# Shaping a minibinder against SdpR

The target is the transcriptional repressor SdpR from Pirellulaceae.

Target sequence: MPPTSKSNDIFSAIAEPNRRGLVSLLARLGPMTVGAIVESTELSQPSVSKHLSVLFEVGVVSVDRQGKHRIYKLEAAKLKAVYDWSKSFESLWDHQLARIKTKAESRAFEARKNN

Starting binder: MSKKKLSAAELEAEDNRVEAKYFVAFLGMYLEWLEKNPGASPEDRDIMFDEYASAGEQAFERWRRRRRAQ

Structure prediction before any mutation:
């Protein structure tokens, strides 16, 4: 697959903060129409559509057409594959990833406890 | 030998690229958790997302501070 810095680079697509926001929104709320996404952000509809197109090109989101509705969803398997691939190649990163996971899971456990 | 200073815009671009790596990491962890916990309540999902995101942001900030201290 020919690499271009824009069309196949997930990290370049996610380096833009507004696109990270859209990805987070879809991760939290699940599949959404463009209208619902626009209502949930400070971005204009043209901006949302443009960002979704970039995320679609790199495979981070997909779109399902049901009649006149377009429903965008996060491609969780793609993101997990990129994450798993990163783990296996970057041993220095393994320490950082383990710290993130341990800290998050401990704090969530404490947040759910009565004390 | 004079390792030249990046412009403010170049430093920000580099920070954004590294921040994206930490974002993918915490999001991957959250999505993995979600797959293993299909019955999680909306409240539990919010707690987990927020804790993974917070831990990832803190890890990125530790990286950023260490780079600037050098």

All structures and binding changes here are computed predictions, and none has been confirmed by measurement.

## 1. N16W/A20Q

Once N16W/A20Q is introduced, predicted binding falls far below that of the starting design, our first reference. On binder helix 1, W16 gains a hydrogen bond to the backbone of target A15, while Q20 trades target I14 for F11. A polar amide may suit this nonpolar patch poorly, though the bulky tryptophan could equally be responsible.

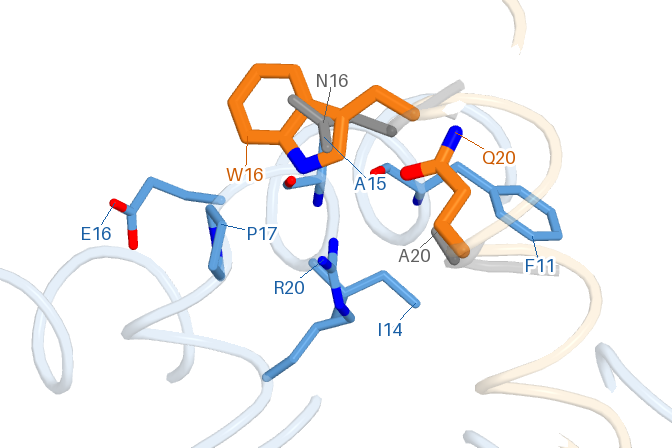
N16W/A20Q near target F11, I14 and A15, with old side chains gray, new ones orange and target residues blue. Throughout, dashed lines are the polar contacts of just the one model drawn; the discussion ignores those that don't recur across predictions.

## 2. F23L/G28K

F23L/G28K is flagged for a large predicted affinity loss. Binder L23 keeps target R20 but no longer reaches I14 or V23. Lysine rests against target Y83, which the glycine only grazed. Lost packing or crowding could explain the drop, and neither mutation is kept.

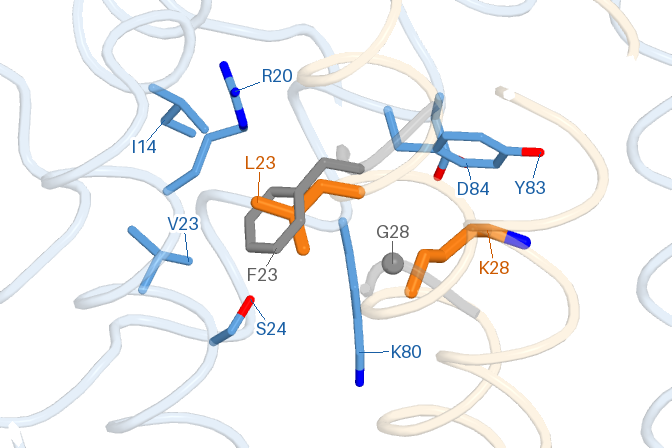
F23L/G28K with target I14, R20, V23 and Y83.

## 3. E35R/M48K/D50N/Y52D

The E35R/M48K/D50N/Y52D variant's engagement with the target is expected to fade sharply. All four positions lose their target partners: the salt bridges to K80 and R28 disappear, as do contacts with A104, E105 and A108. Removing complementary acids while putting charges opposite alanines probably costs too much. The reference stands.

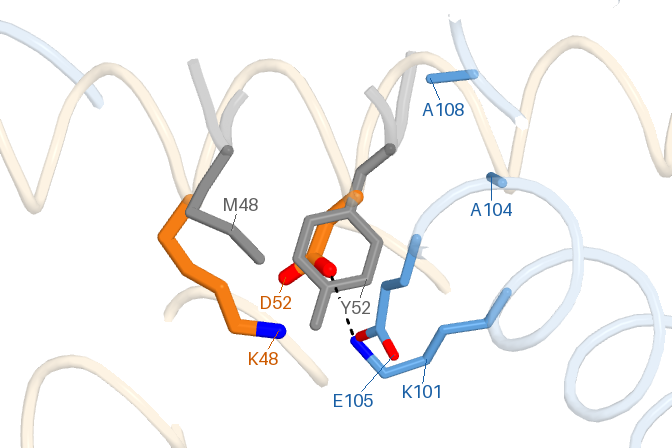
M48K and Y52D beside target A104, E105 and A108.

## 4. Y52W/A55I

Y52W/A55I, in binder helix 2, weakens modelled binding and is dropped. W52 touches target K101 and A104 but lacks tyrosine's hydrogen bond to E105. I55 keeps target I100 and loses K103, while binder Q58 and A59 also lose contacts. The added bulk may disturb how this helix sits.

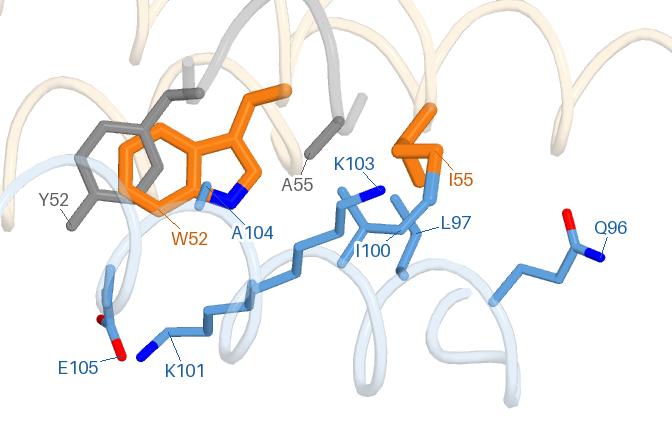
Y52W/A55I facing target I100, K101, K103, A104 and E105.

## 5. A20L/G56V

By prediction, A20L/G56V leaves the binder binding about as well as the reference, which stays. L20 adds target F11 to I14 and A15, and position 56 still only brushes target I100. Binder E19 loses its salt bridge to target R20, while binder E32 gains one to target K101, so gains and losses may cancel.

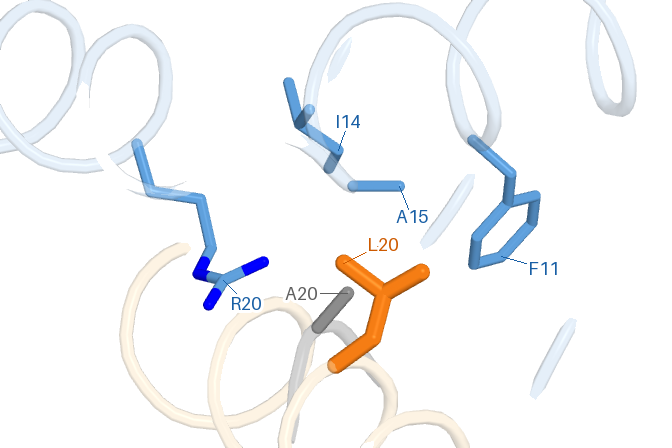
A20L among target F11, I14 and A15.

## 6. F23I/Y30E

Once F23I/Y30E is introduced, the computed interaction weakens greatly. Isoleucine retains target R20 but gives up I14 and V23, and glutamate does not replace tyrosine's contact with target A27. Binder L31 also leaves target L74 and L79. Thinner hydrophobic packing along helix 1 is a plausible cause, and the pair is discarded.

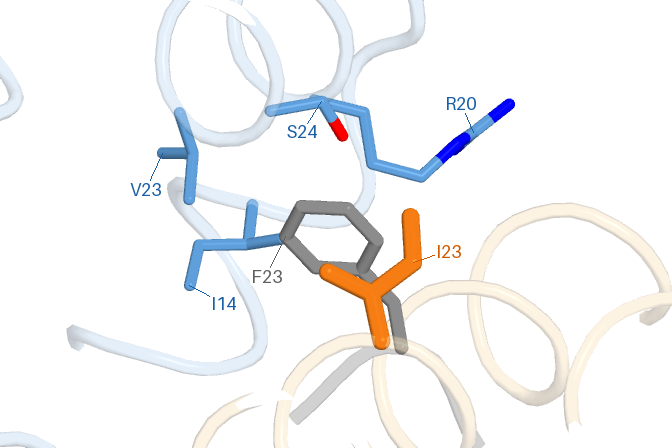
F23I near target I14, R20 and V23.

## 7. E51A/Q58E

E51A/Q58E is flagged for a predicted affinity gain and becomes the new reference. A51 stays against target A104 and A108 but surrenders the salt bridge to R107. E58 pairs with both target K103 and R107, where glutamine offered a hydrogen bond to K103. In effect the acid moves two helical turns, perhaps to a better spot, though neither mutation is tested alone.

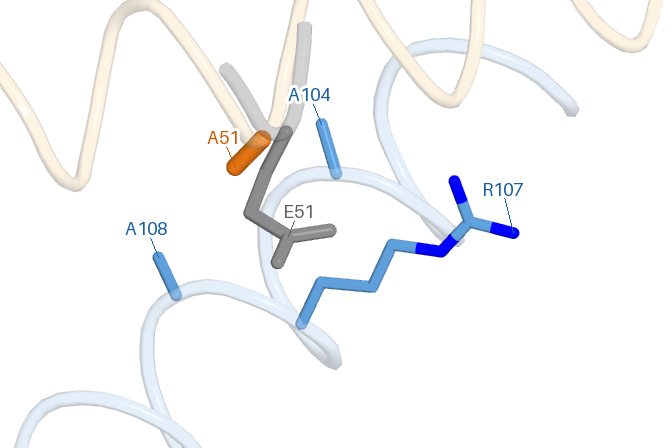
E51A opposite target A104, R107 and A108.

## 8. E19F/F23M/Y30R/L31K

Engagement is predicted to fade drastically with E19F/F23M/Y30R/L31K, so the reference holds. The variant cannot be placed reliably on the target, leaving its contacts unknown. In the reference, binder E19 pairs with target R20, and binder F23 and L31 cover largely nonpolar patches. A lysine facing target L74, A76 and L79 may be one liability.

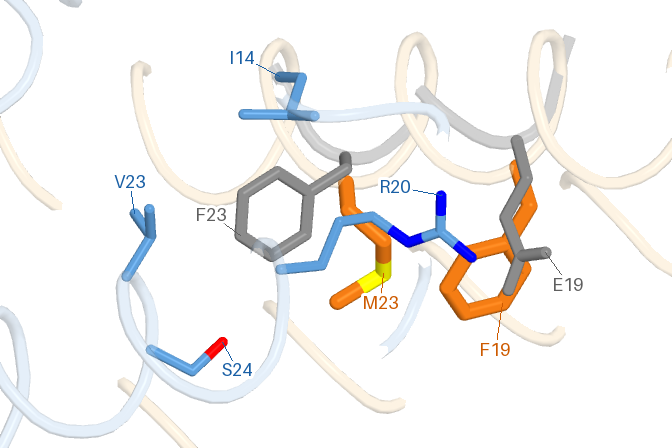
E19F and F23M near target I14, R20 and V23, with the variant laid onto the reference pose.

## 9. A25G/D46M

A25G/D46M in the binder leaves predicted binding essentially as is and is not carried forward. Glycine loses most of alanine's contact with target W93. M46 lies against target R28, replacing aspartate's salt bridge, which suggests that this particular charge pair is dispensable.

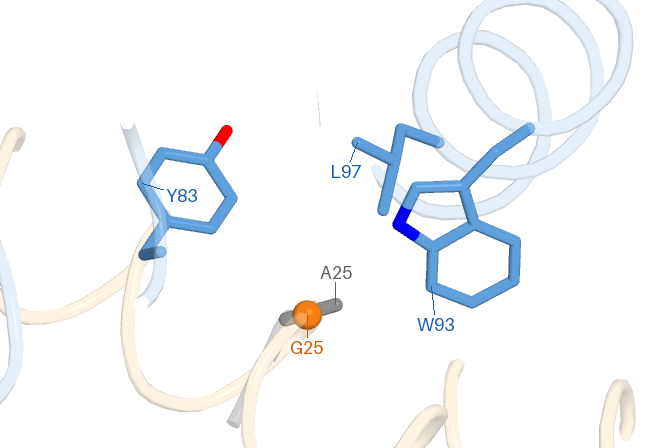
A25G beside target Y83, W93 and L97.

## 10. N16A/E19W

N16A/E19W makes the binder bind much worse in the prediction, and the reference remains. Position 16 has little target contact before or after. W19 lies against target R20 without glutamate's salt bridge. Design 5 tolerates losing that bridge, so tryptophan's bulk may matter more, but the contacts do not explain so large a drop.

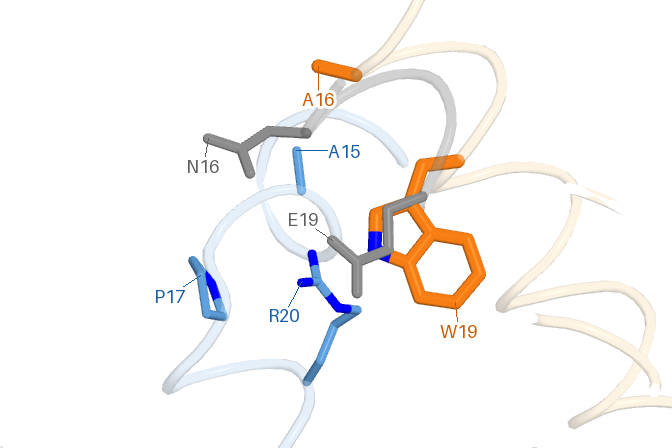
N16A/E19W with target A15, P17 and R20.

## 11. F23M/A55L

With F23M/A55L in place, the modelled interaction weakens steeply, and both mutations are set aside. M23 exchanges target I14 for S24. L55 adds target R107 to alanine's contacts, yet binder E58 loses its salt bridge to target K103. As in design 4, enlarging position 55 may unsettle its neighbours.

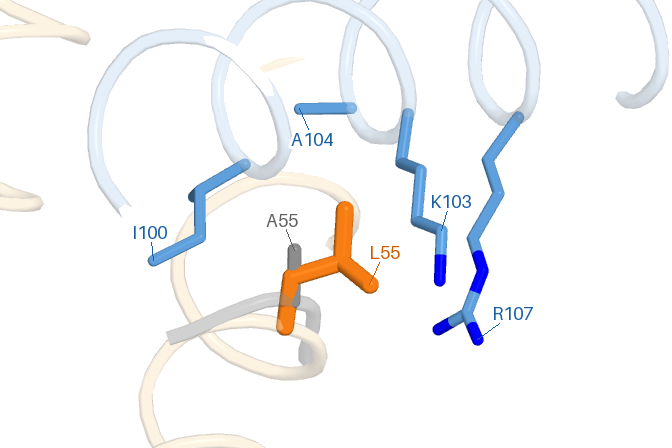
A55L among target I100, K103, A104 and R107.

## 12. G28A/A55Q/E58D/A59M

G28A/A55Q/E58D/A59M carries a predicted affinity loss and is not kept. Binder A28 meets target Y83, Q55 preserves alanine's partners, and M59 adds target Q96. The shorter D58 holds target R107 but misses K103. Reduced reach may contribute, as may crowding at three formerly small positions.

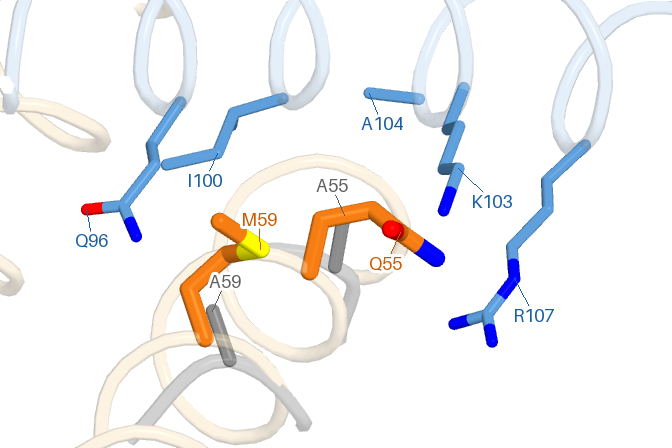
A55Q and A59M near target Q96, I100, K103 and A104.

## 13. D44M/F49M

The D44M/F49M variant's engagement is expected to remain steady, so the reference is unchanged. M44 replaces a salt bridge to target R112 with packing, and M49 covers target S24 and R28 as phenylalanine did. Methionine's flexible chain seems an adequate partner for these long arginine side chains.

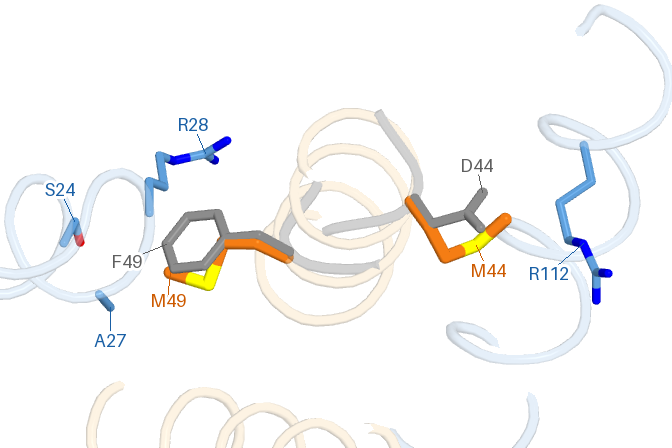
D44M/F49M with target S24, R28 and R112.

## 14. F49Y/Y52R

F49Y/Y52R in the binder leaves computed binding about level and is not adopted. Y49 preserves the ring's packing and adds a hydrogen bond to target S24, while R52 touches target A104 as tyrosine did. Position 52 apparently need not be aromatic.

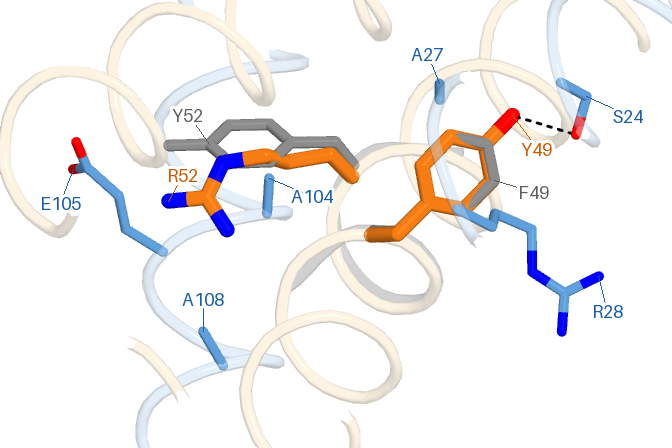
F49Y/Y52R beside target S24, R28 and A104.

## 15. E19A/K21F/F23L/F26V

E19A/K21F/F23L/F26V makes the binder bind better by prediction, and this design becomes the reference. F21 keeps lysine's target partners, F11 and W93, whose rings plausibly prefer an aromatic neighbour. A19 gives up the salt bridge to target R20, which now hydrogen bonds to binder N16. L23 retains target R20 and V23 but loses I14, and position 26 still has no stable contact.

No single mutation can take the credit. F23L also appears in design 2, so its companions evidently matter.

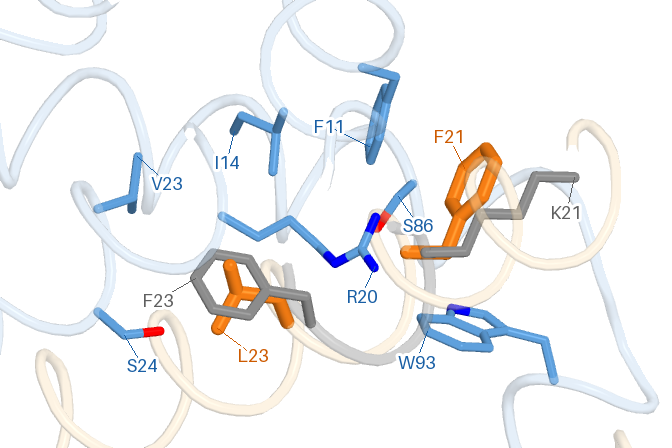
K21F and F23L among target F11, I14, R20, V23 and W93.

## 16. M29Y/A55Y

Once M29Y/A55Y is introduced, the predicted interaction weakens severely. Y29 keeps methionine's target partners, Y83, L97, I100 and K101, and adds hydrogen bonds to Y83 and the L97 backbone. Y55 reaches target R107, but binder S54 loses its hydrogen bond there and binder A51 leaves target A108. Despite their new contacts, the rings may be too bulky, and neither is kept.

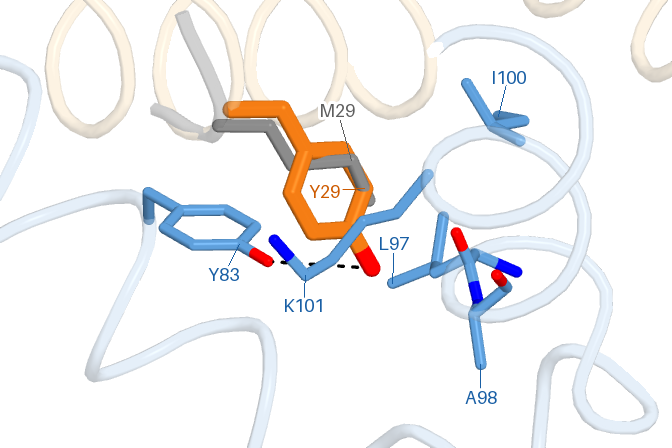
M29Y with target Y83, L97, I100 and K101.

## What SdpR wants from a binder

The best design by prediction is design 15, which combines E19A/K21F/F23L/F26V with E51A/Q58E.

Final binder: MSKKKLSAAELEAEDNRVAAFYLVAVLGMYLEWLEKNPGASPEDRDIMFDAYASAGEEAFERWRRRRRAQ

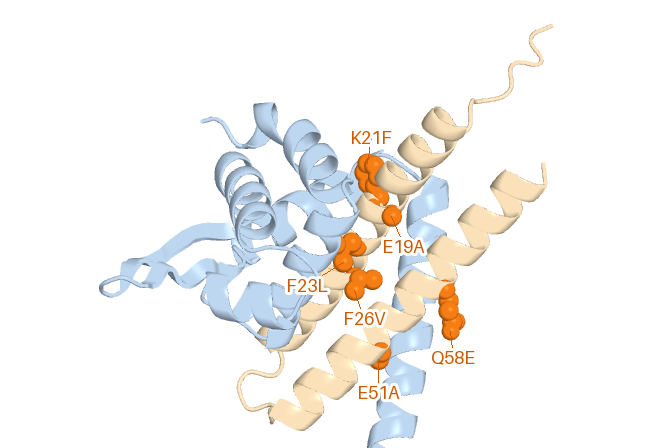
The final complex, with the target pale blue, the binder pale orange and side chains that differ from the start as orange spheres.

On binder helix 1, the predictions favor a mostly hydrophobic face. F21 sits against target F11 and W93, L23 against target R20 and V23, and V24 against target F11, V82 and Y83. Further along, M29 meets target Y83, L97 and I100, and L31 meets target A76 and L79.

On helix 2, they favor alanines at 51 and 55 against the target helix running through I100, A104 and A108, with a glutamate at 58 reaching both target K103 and R107. Binder E35 and D50 supply acids for target K80 and R28. Binder positions 44, 46 and 49 appear more permissive.

The predictions argue against enlarging binder A55 or G28, placing a large ring at 19, introducing charges at 30 and 31, or stripping several contacts at once. Because every mutation comes with others, these are patterns rather than isolated effects. Extra contacts alone do not ensure a predicted gain, so check what each new side chain costs its neighbours.